# Designing a minibinder for Entamoeba nuclear transport factor 2

A tryptophan on a β-strand is the landmark of this site on nuclear transport factor 2 from Entamoeba. Phenylalanines lie nearby, along with a helix rich in glutamine. Our binder is a helical protein of 65 residues.

Target sequence: MSQEQLIQFATQFVNVFYNAFDTNKANLANFFQQMSTLTFETSTVQGQQAVLEKIQSLPFSSTKHVVSVIDAQQIPSNGVTMVLIKVIGKLSIDNENPHLFTETFVLAQNNGNWFVLNDIMRLADI

Starting binder: SLEELKREIAALKTVEERKEMLQKAKDAGMSREDLVKGQQFIVKISAGTITINDIFDLVMIAQSD

Here is the predicted structure of the unmutated complex.
Amino acid sequence: MSQEQLIQFATQFVNVFYNAFDTNKANLANFFQQMSTLTFETSTVQGQQAVLEKIQSLPFSSTKHVVSVIDAQQIPSNGVTMVLIKVIGKLSIDNENPHLFTETFVLAQNNGNWFVLNDIMRLADI
Amino acid sequence: SLEELKREIAALKTVEERKEMLQKAKDAGMSREDLVKGQQFIVKISAGTITINDIFDLVMIAQSD
Repeated sequence: MSQEQLIQFATQFVNVFYNAFDTNKANLANFFQQMSTLTFETSTVQGQQAVLEKIQSLPFSSTKHVVSVIDAQQIPSNGVTMVLIKVIGKLSIDNENPHLFTETFVLAQNNGNWFVLNDIMRLADI
Repeated sequence: SLEELKREIAALKTVEERKEMLQKAKDAGMSREDLVKGQQFIVKISAGTITINDIFDLVMIAQSD
């Protein structure tokens, strides 16, 4: 995969992910599998259902992600590509002033199917 | 330029923006096969059935000229 393809893949993934998060969190179910791990602030959960339940249980009436920076690296794993993605942006919760956030994704493949292996999200306001 | 195209693709966030880009691609003579794939992608986003494989496949099409 070329560097251009890598950045476009990461960018489109991030845009689709946040559009689903901000409009209908149930649509994120397709992105996670049983081995997926989410850390949201201080809470870590594992498994597709646990991840979706965590996201859906967040006490947010509305959210809007505005992405500022996307970085991506290709990680080789037993001849199968994984993709590391770092996002920096601003997150508005309940139409309030935006918070600075960072989020890290690892995309992996299971039998040729891409999924989010790891997701680490942190509000980074100062 | 390539950098301009990258910025345009990276800016696509909504279904409406993707529909507009697909119309521009149709007007620019994109193949019928690729237009069908682009439309299916939009439908899957709206229906909530989009997968990361769909995203990968769309990116590979856009880069495969």

Every structure here is modelled, and every gain, loss or tie is a computed estimate rather than a measurement.

At the start, the binder's fourth helix lies against the target's F9, F13 and W114 and reaches toward its N-terminus. All mutations are in the binder. Each mutant is compared with the reference, meaning the best design so far, and its mutations are kept only if it becomes the new reference.

## The first two helices and the aromatic patch

What does I9Q/A47I do, when I9 makes a backbone hydrogen bond to the target's Q12 and A47, in a loop, has no lasting contact? The mutant is a better predicted binder and becomes the reference. Q9 only grazes the target's T11 and I47 finds no steady partner, so the contacts leave the gain unexplained.

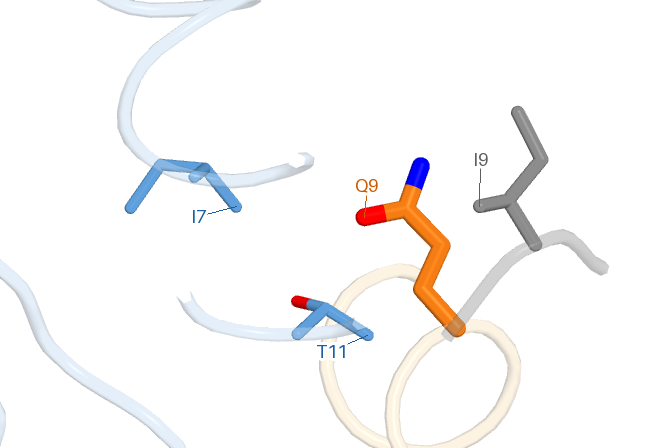
I9Q beside the target's I7 and T11, with the old binder overlaid on the new pose; close-ups show the old side chain in gray, the new in orange and target residues in blue. These views use one predicted model apiece and draw its polar contacts as dashes; a bond that most other predictions lack is treated as absent in the text.

How does A11L/F56I fare, given that A11 brushes the target's N15 and F56 rests on its F9 and W114? It is a poorer predicted binder. L11 makes no stable contact, and I56 keeps F9 but loses W114. Losing touch with the tryptophan may matter, though either mutation could be responsible.

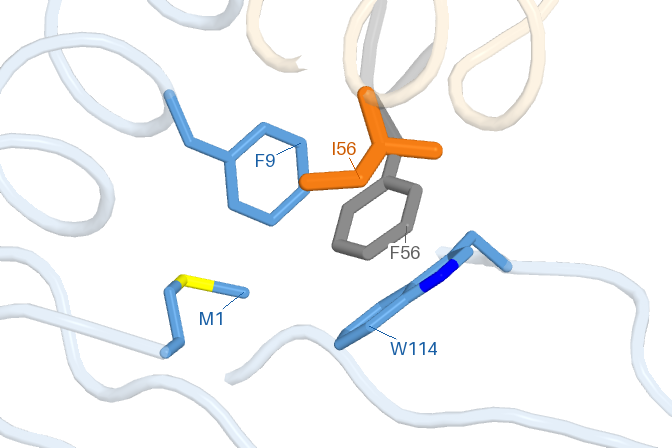
F56I with the target's M1, F9 and W114.

R18 hydrogen-bonds to the target's Q12, and I52 sits among its F9, F13, F31, L107, W114 and F115, so what follows from R18M/I52K? The result is a far poorer predicted binder, with no reliable pose. Burying a charge in that oily pocket is probably costly, but the change at 18 may also contribute.

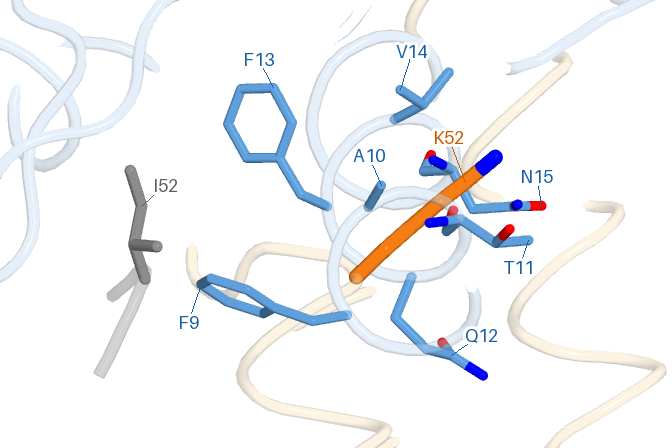
I52K overlaid on the reference pose, with target residues F9 through N15.

What about R7M, at a first-helix position with no regular target contact? This is a much poorer predicted binder. M7 stays clear of the target too, and the contacts offer no explanation.

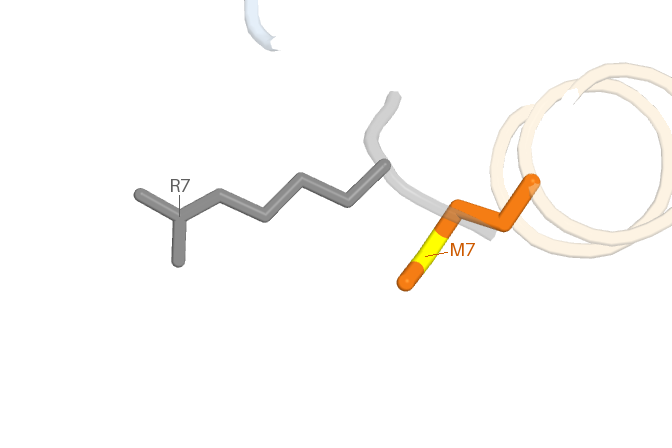
R7M with the old binder overlaid on the new pose and no target residue near enough to show.

What happens with I52Q alone, replacing the isoleucine that contacts six hydrophobic target residues? Again the mutant is a far poorer predicted binder, and it cannot be placed with confidence. Glutamine is uncharged, but its amide needs hydrogen-bond partners. The pocket apparently calls for a nonpolar side chain.

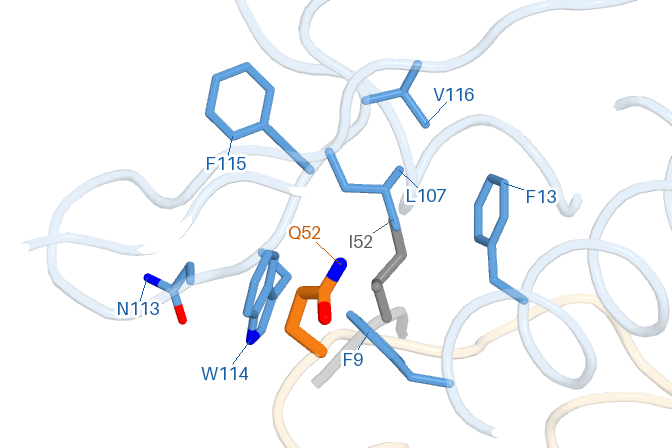
I52Q overlaid on the reference pose, among target residues including F9, F13, L107, W114 and F115.

## Along the target's glutamine-rich helix

Q39, on the binder's third helix, has no steady partner on the target; how does Q39F compare? It is a far better predicted binder and takes over as the reference. The pose shifts, and F39 and V43 both lie against the target's Q12. The binder's R32 forms a salt bridge with the target's E4, and its Q40 hydrogen-bonds to the target's Q8. In exchange, R18, I50 and I52 give up the target's Q12, F31 and L107, respectively. A flat ring can cover much of a glutamine side chain, and this probably helps seat the whole third helix.

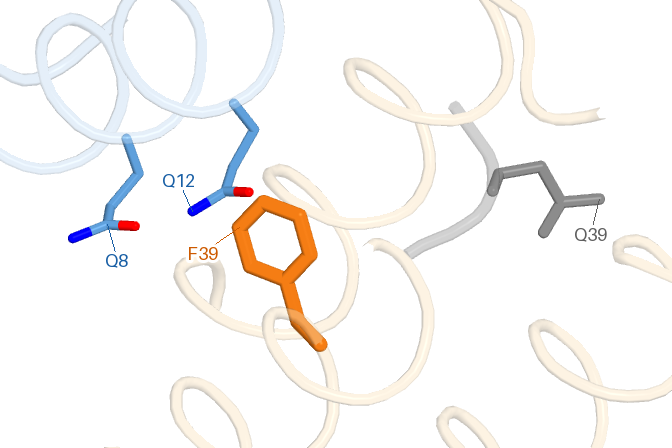
Q39F with the target's Q8 and Q12, the old binder overlaid on the new pose.

What is the effect of S64Y, where the serine hydrogen-bonds to the target's Q5? A poorer predicted binder results. Y64 makes no lasting contact, and the binder's Q40, V43 and I47 lose the target's Q8, Q12 and V16, although its N53 gains contacts with the target's G112 and W114. Tyrosine likely holds its hydroxyl too far out to replace serine's.

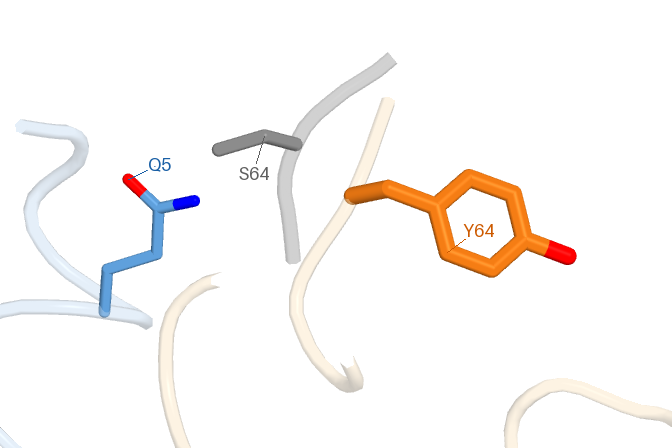
S64Y beside the target's Q5.

With F39 lying on the target's Q12 and M60 just reaching its Q5, where does F39Q/M60T lead? It gives a much poorer predicted binder. Q39 has no steady contact, while T60 still skims Q5. The pose moves, the binder's R32, Q40 and V43 let go, and earlier contacts such as R18 with the target's Q12 return. This largely reverses the effects of Q39F, which points to the missing ring, although M60T is not tested alone.

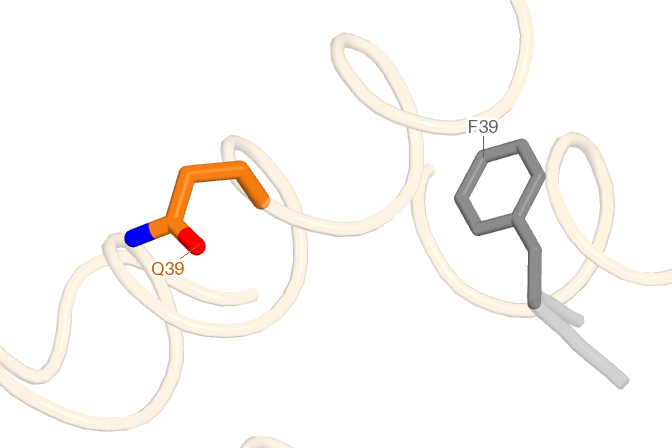
F39Q with the old binder overlaid on the new pose and no target residue within drawing range.

Q63 presses against the target's Q5 and Q8, with a backbone hydrogen bond to Q5, so what does Q63M bring? The mutant is a better predicted binder, and the reference now carries it. M63 keeps those contacts and adds the target's E4. Flexible, nonpolar methionine plausibly fits along the carbon stems of these polar side chains.

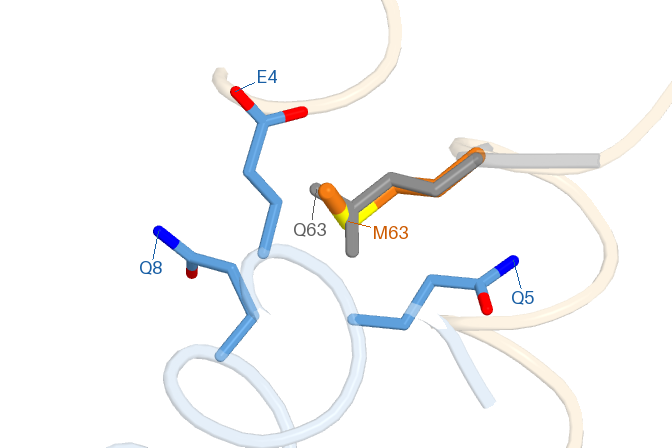
Q63M with the target's E4, Q5 and Q8.

How does F39K turn out, putting lysine in place of the ring on the target's Q12? It is a far poorer predicted binder. K39 finds no stable partner, and the binder's Q40, V43 and I47 lose their contacts, despite gains at I50, I52 and N53. Like glutamine, lysine lacks the broad nonpolar face that seems to hold this helix down.

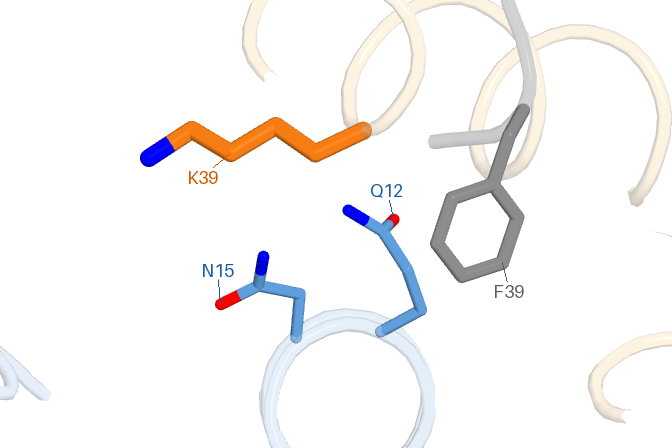
F39K near the target's Q12 and N15, with the old binder overlaid on the new pose.

## The central loop and its flanking helices

What comes of I47L/I52V, when I47 now touches the target's V16 and N19, and I52 its F9, F13, F31, W114 and F115? The pair makes a poorer predicted binder. Both new residues keep the same partners, and the binder's I55 adds the target's F13, so the contacts do not account for the loss. Valine may fill the pocket less fully, or leucine may suit the loop less well.

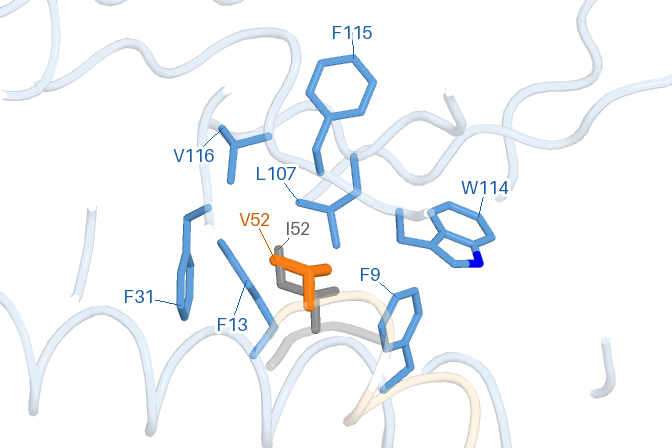
I52V among target residues including F9, F13, F31, W114 and F115.

F56 lies against the target's M1, F9 and W114; what does F56S do? The mutant is a much poorer predicted binder. S56 retains only F9, and the pose shifts. The binder's I50, I52 and N53 gain contacts, but its F39, Q40 and V43 lose theirs. In this setting, the large side chain probably helps maintain the orientation that engages the third helix.

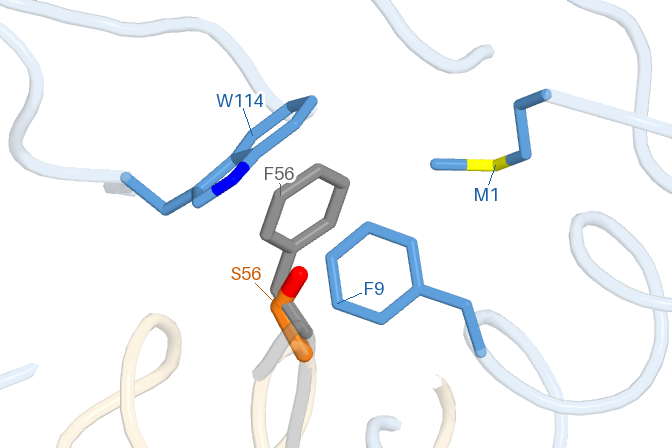
F56S with the target's M1, F9 and W114.

And M63Y, where methionine spans the target's E4, Q5 and Q8? This is a poorer predicted binder. Y63 keeps the backbone bond to Q5 and adds a hydrogen bond to Q8, but no longer packs against Q5. Elsewhere, the binder's N53 and I55 gain contacts while Q40, V43 and F56 lose some. The rigid ring may fit less easily than methionine, and perhaps competes with Q40 for the target's Q8.

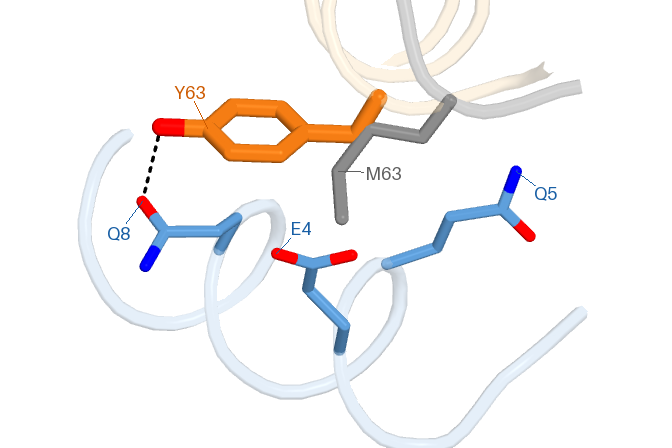
M63Y with the target's E4, Q5 and Q8.

How does Q40E compare, given the hydrogen bond from Q40 to the target's Q8? It is neither a better nor a poorer predicted binder, so Q40 stays. E40 preserves the bond, and the binder's F39 also reaches Q8. Both side chains can accept a hydrogen bond, which may be all this position needs.

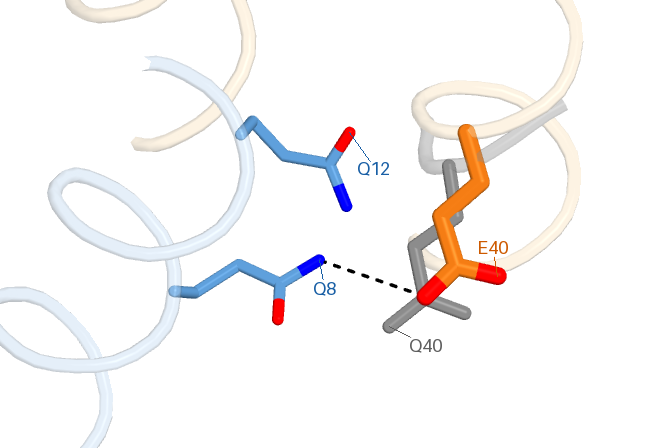
Q40E with the target's Q8 and Q12.

What of G48D/F56S, with G48 in slight contact with the target's N27, and F56 on its M1, F9 and W114? Together they give a better predicted binder, which becomes the reference. D48 hydrogen-bonds to the target's N19. S56 now touches both F9 and W114 and hydrogen-bonds to the tryptophan, while the binder's V59 loses the target's Q8. Since F56S alone does badly against the same reference, G48D makes the difference. Its bond may steady the loop and the pose enough for serine to find a partner. Whether G48D would do better with F56 retained is untested.

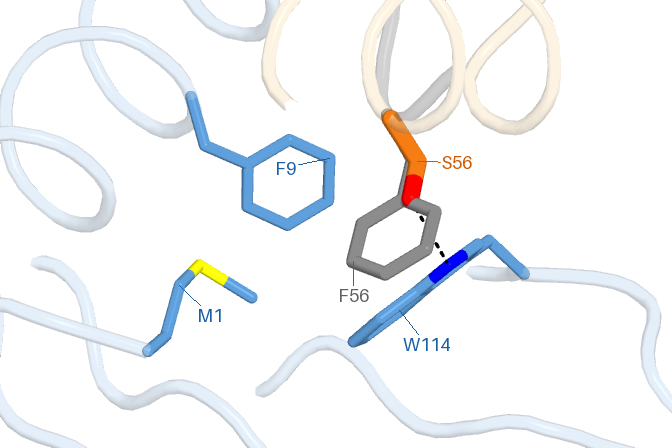
F56S, here made together with G48D, with the target's M1, F9 and W114.

I47 contacts the target's V16 and N19, while D57 has no regular partner, so how does I47V/D57E fare? It is a comparable predicted binder, and neither mutation is kept. V47 holds both contacts and E57 makes no steady one. These conservative changes seem to leave the fit much as it was.

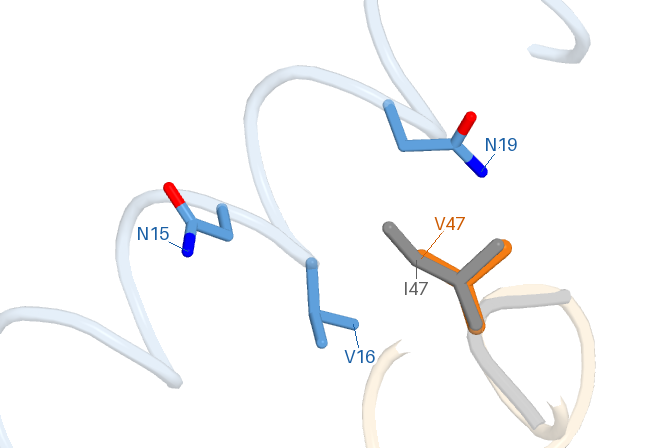
I47V with the target's N15, V16 and N19.

What happens in F39Y/I52K, which changes the ring on the target's Q12 and the isoleucine in its aromatic pocket? The mutant is a far poorer predicted binder, without a dependable pose. That echoes both earlier mutants with a polar residue at 52, so lysine is the likely cause. Little can be concluded about Y39.

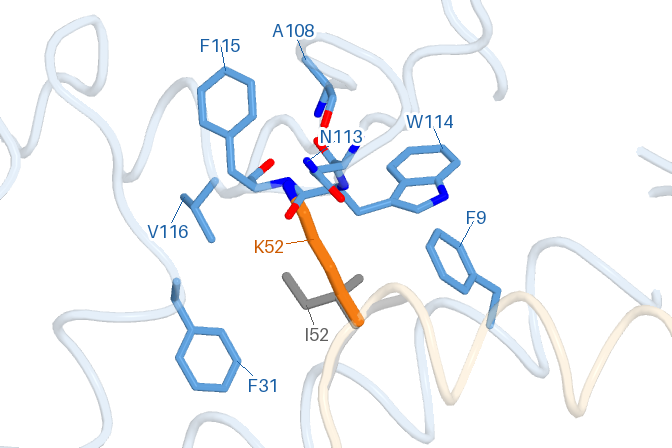
I52K overlaid on the reference pose, among target residues including F9, F31, W114 and F115.

V43 sits against the target's Q12 and D48 bonds to its N19; what does V43Y/D48Q yield? It yields a much poorer predicted binder. Y43 contacts the target's V16 instead, and Q48 loses the bond, only brushing the target's N27 and N30. The binder's Q40 loses the target's Q8, and its I47 and I50 lose V16, despite gains along the fourth helix. Tyrosine may crowd its neighbours off V16, and glutamine may be a poor substitute for aspartate, but the two effects cannot be separated.

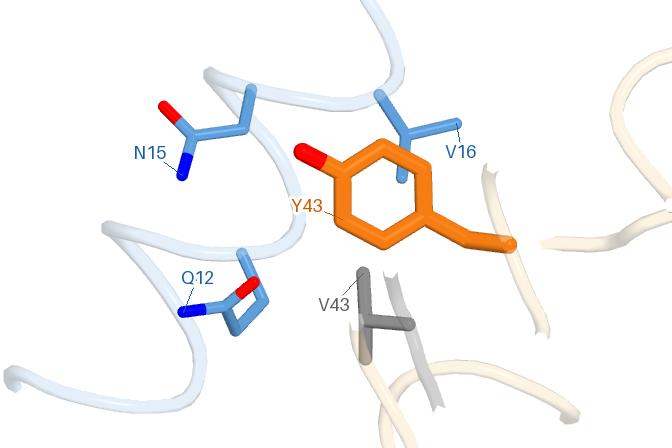
V43Y with the target's Q12, N15 and V16.

## The whole interface

The best design overall is the G48D/F56S mutant, which carries I9Q/Q39F/A47I/G48D/F56S/Q63M relative to the start. It is a far better predicted binder than the starting design, and its interface is modelled with confidence.

Final binder: SLEELKREQAALKTVEERKEMLQKAKDAGMSREDLVKGFQFIVKISIDTITINDISDLVMIAMSD

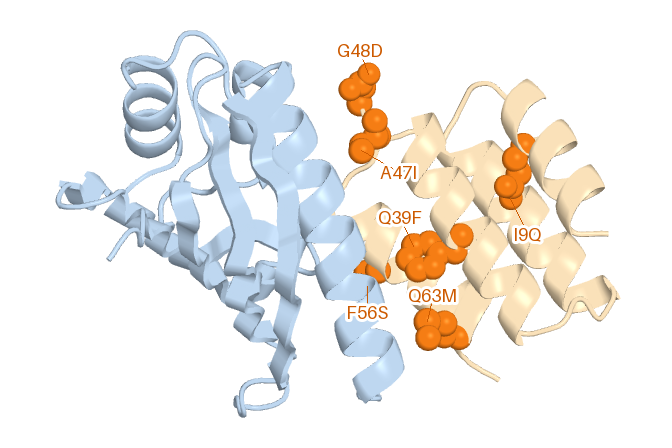
The final complex, with the target in pale blue, the binder in pale orange and side chains that differ from the start as orange spheres.

The predictions favor a hydrophobic anchor at binder position 52, preferably isoleucine, among the target's F9, F13, F31, W114 and F115. They also favor phenylalanine at 39, lying on the target's Q12 with valine at 43 beside it, and flexible methionine at 63 across the target's E4, Q5 and Q8.

Around these, the models favor short polar side chains that reach a partner: aspartate at 48 for the target's N19 and serine at 64 for its Q5. Position 40 takes glutamine or glutamate for the target's Q8, and 47 appears to accept isoleucine or valine against its V16 and N19. At 56, phenylalanine serves against the target's F9 and W114, while serine is favored only alongside D48.

The predictions argue against lysine or glutamine at 39 and 52, tyrosine at 63 and 64, and the pairing V43Y/D48Q. They also disfavor R7M, even though that position makes no steady contact with the target.